The target was LSEI_1394, a UPF0346 protein from Lacticaseibacillus paracasei, with the sequence: MHRTFYEYLMTLRNPNDHSEIAEFAKNAFLDQSFPKQEKDYHRLSDYLELNGNYLPSMAVFDETYRAYEASESTGGDSYQ

Its site was a patch of helices and loops, rich in acidic and amide side chains. The binder was an antibody Fv that started as: VH: QVQLVQSGAEVKKPGSSVKVSCKASGGDDSYGQVSWVRQAPGQGLEYLGWINLSIGFTKYNEKFKGRVTITADKSTSTAYMELSSLRSEDTAVYYCARDDLSISSNSRSLYWGQGTMVTVSS VL: DVVMTQSPLSLPVTLGQPASISCRSSQSYLLLINRPSLYWFQQRPGQSPRRLIYKVSNLDSGVPDRFSGSGSGTDFTLKISRVEAEDVGVYYCMQRVDHEWTFGQGTKLEIK

Predicted complex (target, then binder):
């Protein structure tokens, strides 16, 4: 709604955080091809299946996308 | 249109290494990926690994116990696959491939190199 | 890990008739959001492989519409509505899980 997935993901970059999600954010920042304007789960999933070998698994993306959806939810004042 | 041209056939002794190249040409060098697949004579296809050209990350088929190394040189649009500690069962045709999504048609194309025969014999 | 099993392994077909190839995965790829990662490849004699279908049912660029794919869970099918002479070759299914490719053993299609 407000942010793209990439914009949300960039808020998770933290050089002192070695979690799989923080490493995803770091590597996505370095990935010049990342679709920075994309919000759609299926289009992001397709991109990362083809290009996202810096993910240990697609489960990391799924967890991050779920958190993105939750973060962008306006709690009962708009549809999801 | 992207073309993938591989290095020529090689004959190797057991215990040595081989490095096969895969040069992309024929278009704007986009940041994508290169996968490597082999096929022993009379056998099926076998995956070796792949590299993300944008960031240089690799993933490998664990079957090869770290014998495979995949690299790329973006300045020459060339990917490389090196297989070490060669055995006779490594005799195969080695292919590179690149998967691409066409934005204009919302469709995908998988481009293949012509293959590189590697023969391992004493 | 994942094992892909094709049936039949040899498929003699009369020109102009339909053909069907089955592929079964030892592991269902089910996530919160269904992510089907099943692909079909063709290899004509003496040629590099060619992908026909990505993500179960989507045709690759330039693949004729006589080819179709279907299935879900662990069971998938490639169909050729009318076999032509150029369809001779070996067909492979492949599943991609966490960026790893696993091929089936192949189905040899021949014109009888």
């Amino acid at each position: 709604m407000h942010r793209t997935f990439y914009e949300y993901l960039m808020t998770l970059r933290n050089p002192n955080d070695h979690s799989e999600i923080a490493e995803f954010a770091k590597n996505a920042f370095l990935d010049q091809s990342f679709p920075k304007q994309e919000k759609d789960y299926h289009r992001l999933s397709d991109y990362l299946e083809l290009n996202g070998n810096y993910l240990p698994s697609m489960a990391v993306f799924d967890e991050t996308y779920r958190a993105y959806e939750a973060s962008e939810s306006t709690g009962g004042d708009s549809y999801q | 249109q992207v073309q993938l041209v591989q290095s020529g056939a090689e004959v190797k002794k057991p215990g040595s290494s081989v490095k096969v190249s895969c040069k992309a040409s024929g278009g704007d060098d986009s940041y994508g990926q290169v996968s490597w697949v082999r096929q022993a004579p009379g056998q099926g296809l076998e995956y070796l690994g792949w590299i993300n050209l944008s960031i240089g990350f690799t993933k490998y088929n664990e079957k090869f116990k770290g014998r495979v190394t995949i690299t790329a040189d973006k300045s020459t649009s060339t990917a490389y696959m090196e297989l070490s500690s060669l055995r006779s069962e490594d005799t195969a045709v080695y292919y590179c491939a690149r998967d691409d999504l066409s934005i204009s048609s919302n469709s995908r194309s998988l481009y293949w190199g012509q293959g590189t025969m590697v023969t391992v014999s004493s | 890990d994942v094992v892909m099993t094709q049936s039949p392994l040899s498929l003699p077909v009369t020109l102009g008739q339909p053909a069907s190839i089955s592929c079964r995965s030892s592991q269902s790829y089910l996530l919160l959001i269904n992510r089907p990662s099943l692909y079909w490849f063709q290899q004509r004699p003496g040629q590099s492989p060619r992908r026909l279908i990505y993500k179960v049912s989507n045709l690759d660029s330039g693949v004729p519409d006589r080819f179709s794919g279907s299935g879900s869970g662990t069971d998938f099918t490639l169909k050729i509505s009318r076999v032509e002479a150029e369809d001779v070759g070996v067909y492979y299914c492949m599943q991609r899980v966490d960026h790893e490719w696993t091929f089936g053993q192949g189905t040899k299609l021949e014109i009888k």

Numbering runs sequentially along each chain. Binder residues carry VH or VL, and all others belong to the target. Every structure and binding outcome here was computed, and none was measured.

The first candidate changed VH Ser54 to Asp and VL Leu31 to Arg. The serine had hydrogen-bonded to Asp31 and the Gln32 backbone, while the leucine grazed Asp62. Together the edits were predicted to be roughly neutral for binding, and the starting design remained the current lead. The arginine formed salt bridges with Glu49 and Asp62 and bonded to Tyr41 and Ser45, partly taking over from VL Arg35. The aspartate bonded to Ser33, but repulsion from nearby Asp31 may have offset any gain.

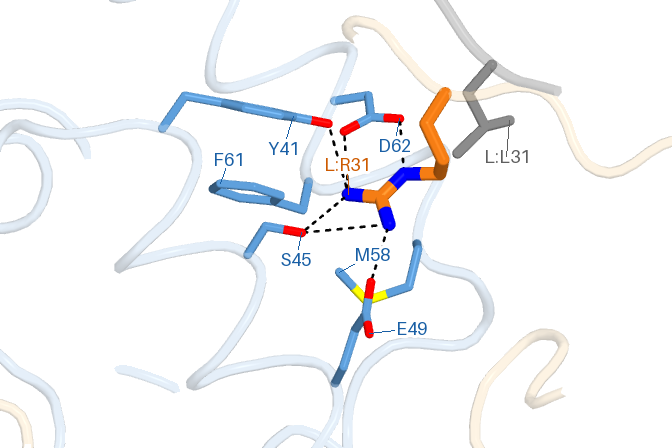
VL Leu31 to Arg near Tyr41, Ser45, Glu49 and Asp62, with the old side chain gray, the new one orange and target residues blue. In every panel, a dashed line is a polar contact in that particular model; the discussion ignores those that don't recur across predictions.

Next came VH Asn106 to Gly and VL His99 to Gly. The asparagine had brushed Arg43, and the histidine had bonded to the Leu48 and Gly52 backbones while lying against Glu49 and Asn53. Predicted affinity rose, and both edits were kept. Neither glycine made much contact, but VH Gln33 now met Leu50 and VH Leu101 met Asp46, so the smaller residues perhaps let neighboring loops settle closer.

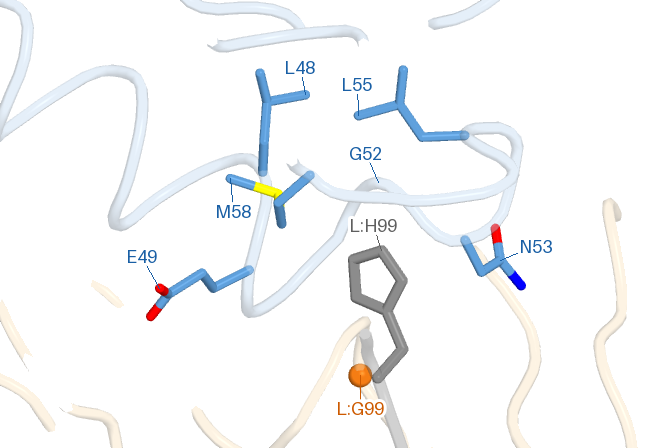
VL His99 to Gly beside Leu48, Glu49, Gly52 and Asn53.

Another candidate combined VH Phe57 to Gly, VH Ser104 to Tyr and VL Leu32 to Ser. The phenylalanine had rested on Asn53 and Tyr54, the serine's backbone had bonded to Arg43, and the leucine had touched Tyr41 and Asp62. This variant was modelled as a far weaker binder than the current lead. It had no reliable pose, leaving lost hydrophobic packing as only a guess.

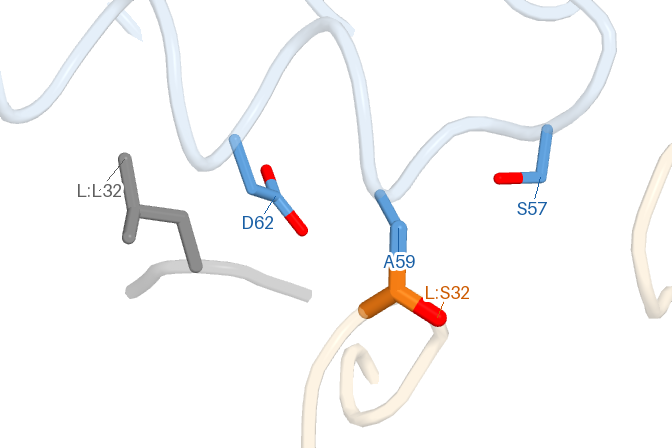
VL Leu32 to Ser near Ser57, Ala59 and Asp62, with the old binder overlaid on the new pose.

VH Asp99 to Val and VL Arg96 to Phe replaced two charged residues lying against Leu50. The binder bearing them was predicted to engage the target far less tightly. It could not be placed with confidence, so no contacts explained why hydrophobic replacements failed beside a leucine.

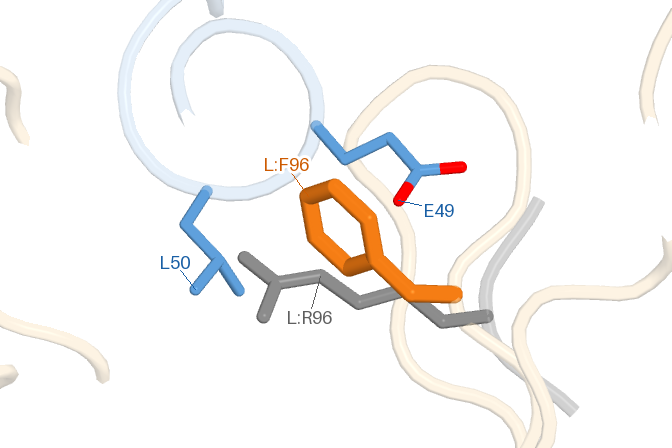
VL Arg96 to Phe beside Glu49 and Leu50.

VH Ser54 to Thr, VH Ile103 to Tyr and VL Asp98 to Lys followed. The old residues had contacted Asp31 and Gln32, Pro35 and Arg43, and Ser57 and Met58, respectively. With these swapped in, the binder ended up far weaker in the prediction. No dependable pose emerged, though lysine could hardly have accepted a backbone hydrogen bond from Met58 as aspartate can.

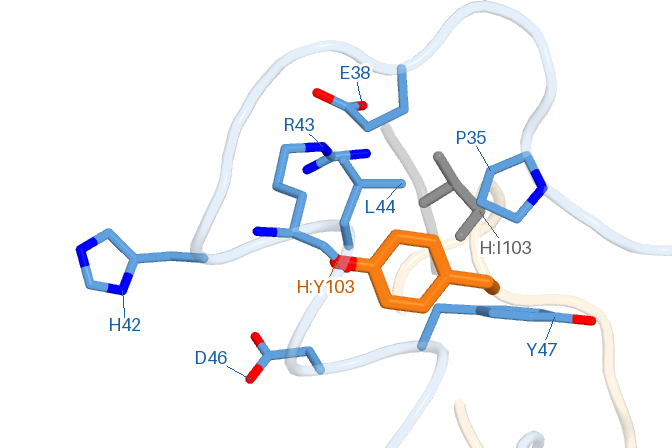
VH Ile103 to Tyr near Pro35, Arg43 and Tyr47.

The next edits were VH Phe57 to Lys, VH Ile103 to Leu and VL Leu32 to Ser, at positions touching Tyr54, Pro35 and Tyr41, respectively. Applied to the current lead, they were predicted to be highly detrimental to binding. The pose was uncertain, but the VL edit had now appeared in two large losses.

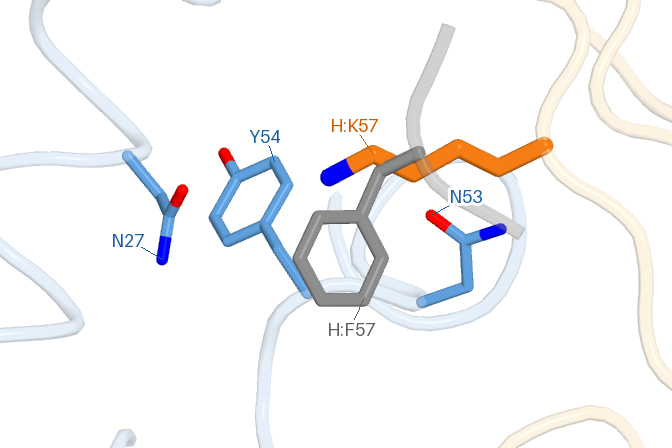
VH Phe57 to Lys beside Asn27, Asn53 and Tyr54.

Then came VH Gly32 to Leu, VH Trp50 to Leu and VH Phe57 to His. The glycine had skimmed Ser33 and Asn51, the tryptophan had covered Leu50, Asn51 and Asn53, and the phenylalanine had met Asn53 and Tyr54. Computed affinity fell sharply. With no trustworthy pose, losing the broad indole ring was a plausible but unisolated cause.

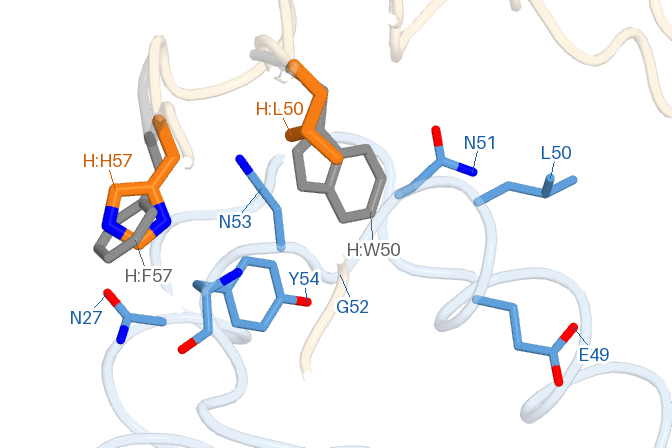
VH Phe57 to His and VH Trp50 to Leu around Leu50, Asn51, Asn53 and Tyr54.

VH Ser54 to Asp and VL Leu31 to Arg returned, joined by VH Ile55 to Val. The serine still bonded to Asp31 and Gln32, the leucine grazed Asp62, and the isoleucine lay against Leu30, Asp31 and Tyr54. This variant was a stronger predicted binder and became the current lead. The aspartate and arginine repeated their earlier contacts, the valine also reached Asn27, and VL Arg35 now gained packing against Tyr41 and Ser45. Since the pair had been neutral before, either the valine or the intervening glycines probably made the difference.

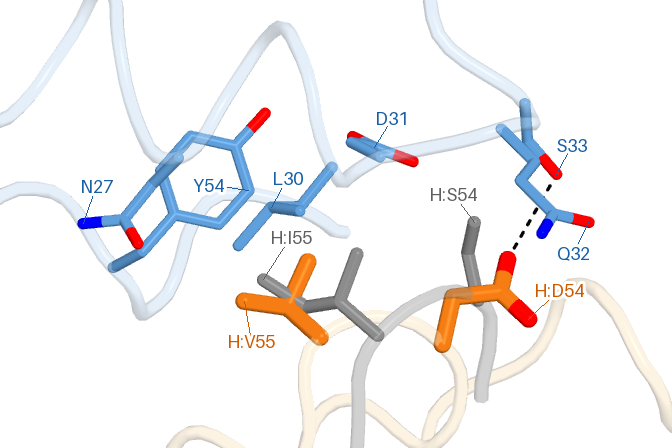
VH Ile55 to Val and VH Ser54 to Asp near Asn27, Leu30, Asp31 and Ser33.

A further candidate carried VH Tyr31 to Ser, VH Phe57 to Gly and VL Leu32 to Ser. The tyrosine had scarcely reached Gln32, whereas the other two leaned on Tyr54 and Tyr41, among others. This binder was expected to hold the target far less tightly. The glycine kept its backbone bond to Asn53 but lost the ring's packing, and VL Ser32 kept Tyr41 but lost Asp62. Thinner packing likely contributed.

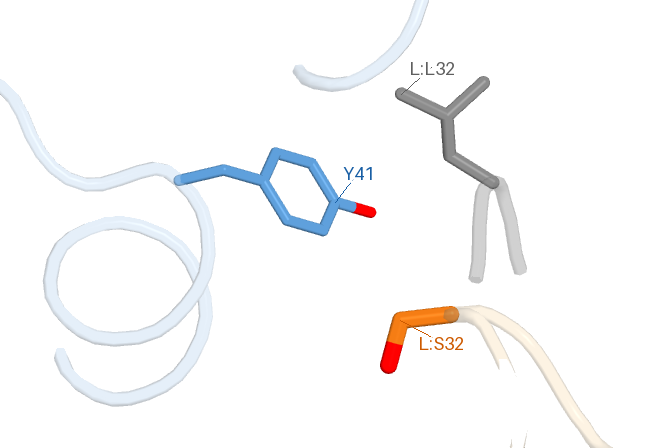
VL Leu32 to Ser beside Tyr41, with the old binder overlaid on the new pose.

VH Val55 to Trp was paired with VL Asp98 to Tyr. The valine had nestled among Asn27, Leu30, Asp31 and Tyr54, and the aspartate had bonded to the Met58 backbone. Swapping in both aromatics left a far weaker predicted binder. No convincing pose was found, and either ring may have been too bulky.

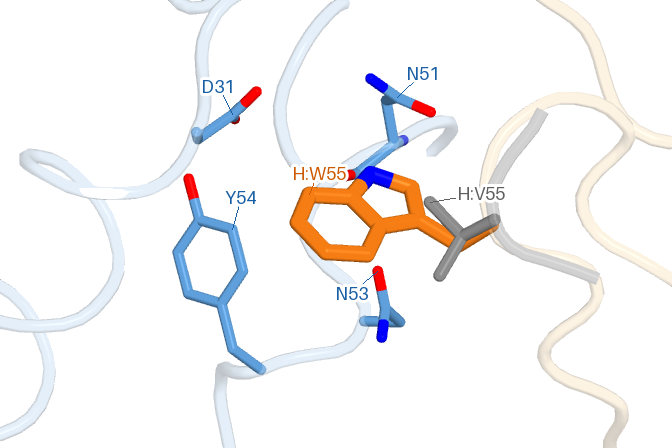
VH Val55 to Trp near Asp31, Asn51, Asn53 and Tyr54, with the old binder overlaid on the new pose.

VH Phe57 to Lys and VL Leu32 to Ser were retried with VL Ile33 to Gly, replacing residues that touched Tyr54, Tyr41 and His42, respectively. The set was predicted to be very harmful to binding. The lysine preserved the Asn53 bond and Tyr54 packing, but both VL positions nearly lost contact, pointing toward the VL loop as the cause.

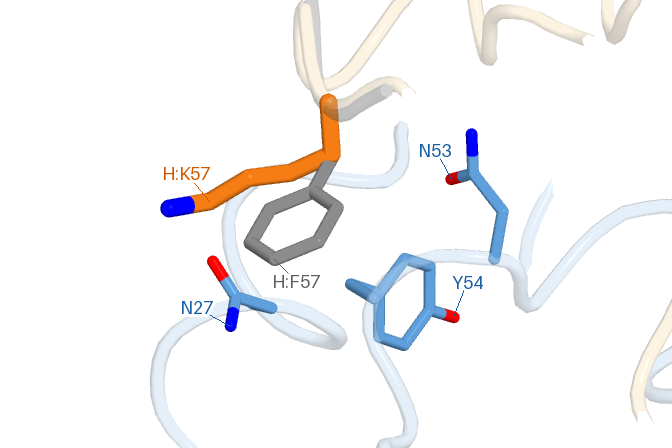
VH Phe57 to Lys with Asn27, Asn53 and Tyr54.

The following candidate changed VH Gly32 to Asn, VH Leu110 to Ala and VL Ile33 to Gly. Only the isoleucine had made steady contact, with His42. Relative to the current lead, predicted affinity was raised, and all three edits were carried forward. The asparagine hydrogen-bonded to Tyr47 and Asn51, while the other two made no lasting contact, so the amide was the likeliest contributor. Tolerance of VL Gly33 also cast more suspicion on VL Ser32 in the earlier losses.

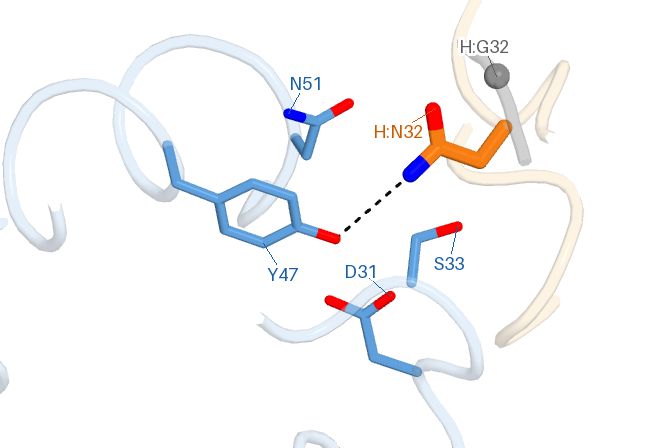
VH Gly32 to Asn near Ser33, Tyr47 and Asn51.

A single edit, VH Asn32 to His, then replaced that partner of Tyr47 and Asn51. The variant was modelled as a weaker binder. Histidine lost both hydrogen bonds and only grazed Asn51, suggesting that the position needed the amide's size and geometry.

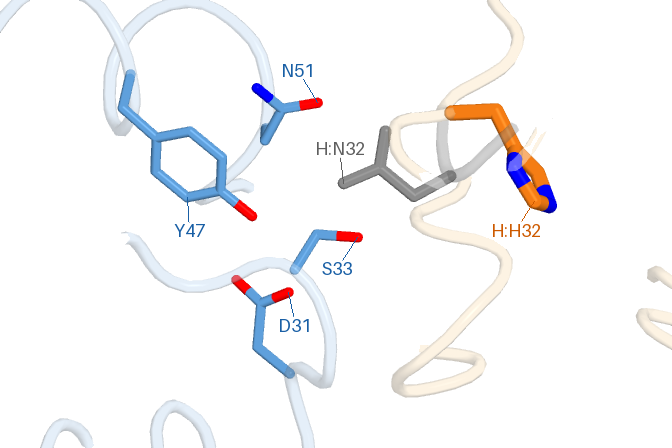
VH Asn32 to His near Ser33, Tyr47 and Asn51.

VH Phe57 to Lys, VH Ile103 to Leu and VH Arg108 to Gln came together. The old residues had lain against Asn53 and Tyr54, Pro35 and Tyr47, and Leu50, respectively. The resulting binder was predicted to engage slightly more tightly and became the current lead. Packing against Tyr54, Pro35 and Leu50 persisted, and the leucine's backbone bonded to Arg43. These modest shifts did not clearly explain the gain.

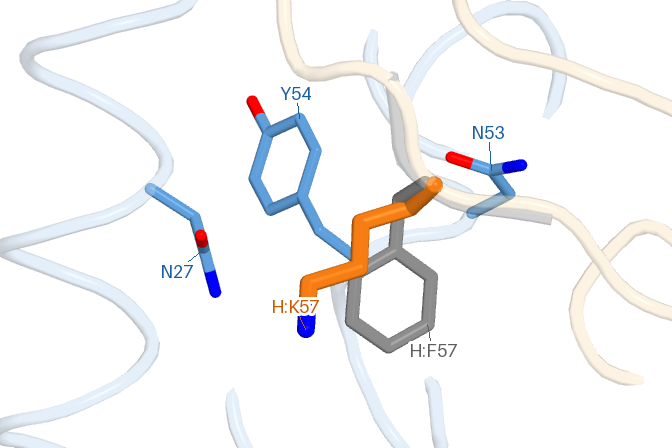
VH Phe57 to Lys alongside Asn27, Asn53 and Tyr54.

Next were VH Asn52 to Thr, VH Lys57 to Leu and VL Arg31 to Lys. The asparagine had bonded to the Asn51 backbone, the lysine had met Asn53 and Tyr54, and the arginine had linked Tyr41, Ser45, Glu49 and Asp62. With these swaps, modelled binding ended up far weaker. The threonine added contacts and the leucine kept its predecessor's, but VL Lys31 held none. Charge alone apparently could not replace arginine's branched hydrogen-bonding group.

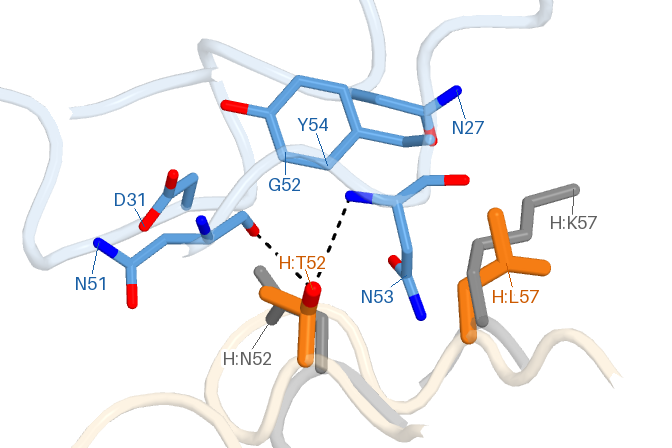
VH Asn52 to Thr and VH Lys57 to Leu near Asn51, Asn53 and Tyr54.

VH Leu103 to Tyr and VH Ser105 to Asp were combined with VL Asp98 to Tyr. Both VH backbones had bonded to Arg43, and the VL aspartate to the Met58 backbone. The edits were predicted to be detrimental to binding. VH Tyr103 kept its position's contacts, but the other two hydrogen bonds disappeared, which may account for the decline.

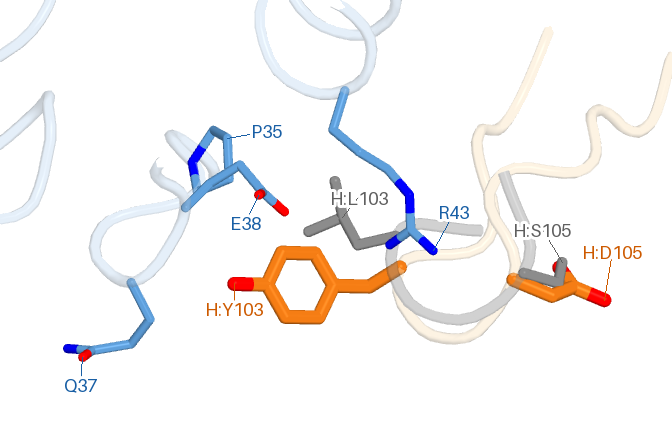
VH Leu103 to Tyr and VH Ser105 to Asp near Pro35, Glu38 and Arg43.

VH Lys57 to Thr was considered alone. The lysine had rested on Tyr54 and bonded through its backbone to Asn53. Computed affinity rose, and the edit was kept. Threonine retained both contacts and added a side-chain hydrogen bond to Asn53, which seemingly outweighed a lost salt bridge between VL Lys55 and Glu49.

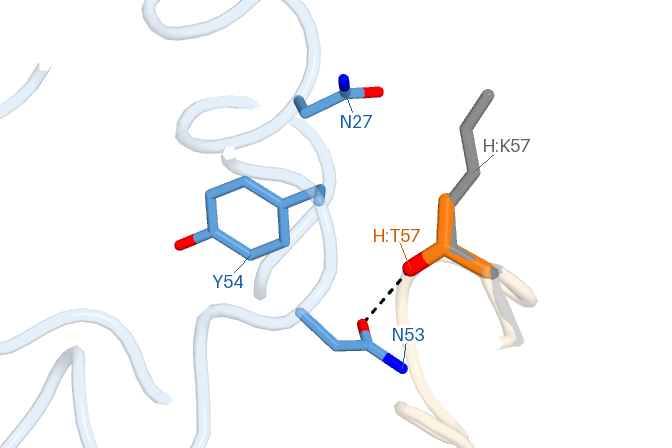
VH Lys57 to Thr beside Asn27, Asn53 and Tyr54.

Another candidate changed VH Gln33 to Ser, VH Asp54 to Asn and VH Thr57 to Gly. These had touched Asn51, Asp31 and Gln32, and Asn53 and Tyr54, respectively. The variant was a weaker predicted binder than the current lead. The serine bonded to Leu50 and Asn51, and the asparagine replaced the like-charge pairing at Asp31 with a hydrogen bond. Glycine, however, gave up the hydroxyl bond and Tyr54 packing, probably the larger effect.

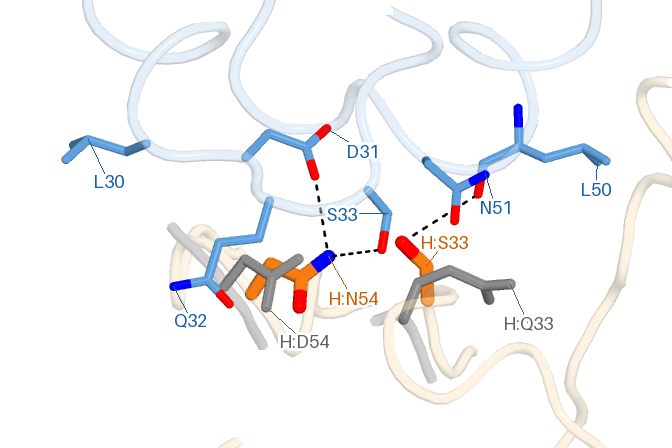
VH Asp54 to Asn and VH Gln33 to Ser near Asp31, Ser33, Leu50 and Asn51.

The best design overall was therefore the lead that acquired VH Thr57, with a confidently modelled interface and far better predicted binding than the start. It also carried VH Asn32, VH Asp54, VH Val55, VH Leu103, VH Gly106, VH Gln108, VH Ala110, VL Arg31, VL Gly33 and VL Gly99.

Its sequence was: VH: QVQLVQSGAEVKKPGSSVKVSCKASGGDDSYNQVSWVRQAPGQGLEYLGWINLDVGTTKYNEKFKGRVTITADKSTSTAYMELSSLRSEDTAVYYCARDDLSLSSGSQSAYWGQGTMVTVSS VL: DVVMTQSPLSLPVTLGQPASISCRSSQSYLRLGNRPSLYWFQQRPGQSPRRLIYKVSNLDSGVPDRFSGSGSGTDFTLKISRVEAEDVGVYYCMQRVDGEWTFGQGTKLEIK

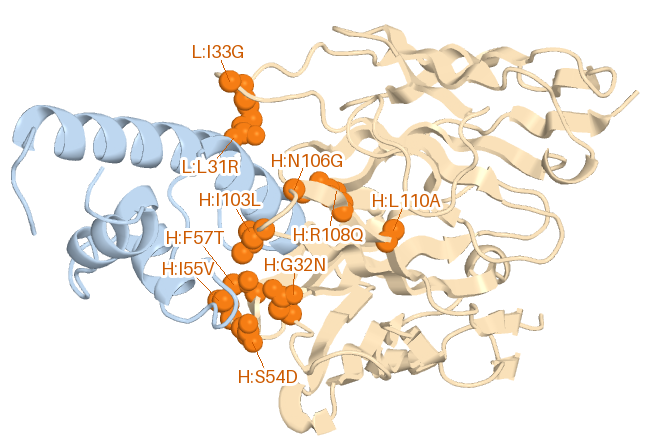
The final complex, with the target pale blue, the binder pale orange and side chains that differ from the start as orange spheres.

The predictions favored compact hydrogen-bonding side chains against the target's polar center: asparagine at VH 32 for Tyr47 and Asn51, and threonine at VH 57 for Asn53 and Tyr54. Only these two preferences were tested by single edits. Grouped edits suggested arginine at VL 31 for Tyr41, Ser45 and Asp62, a small hydrophobic residue at VH 55 by Leu30, and aspartate at VL 98 for the Met58 backbone. They also favored keeping VL Leu32 by Tyr41, and VH Trp50, VH Asp99 and VL Arg96 around Leu50. The choices to avoid were histidine at VH 32 and, with less certain individual blame, glycine at VH 57, tryptophan at VH 55, lysine at VL 31, serine at VL 32, and lysine or tyrosine at VL 98.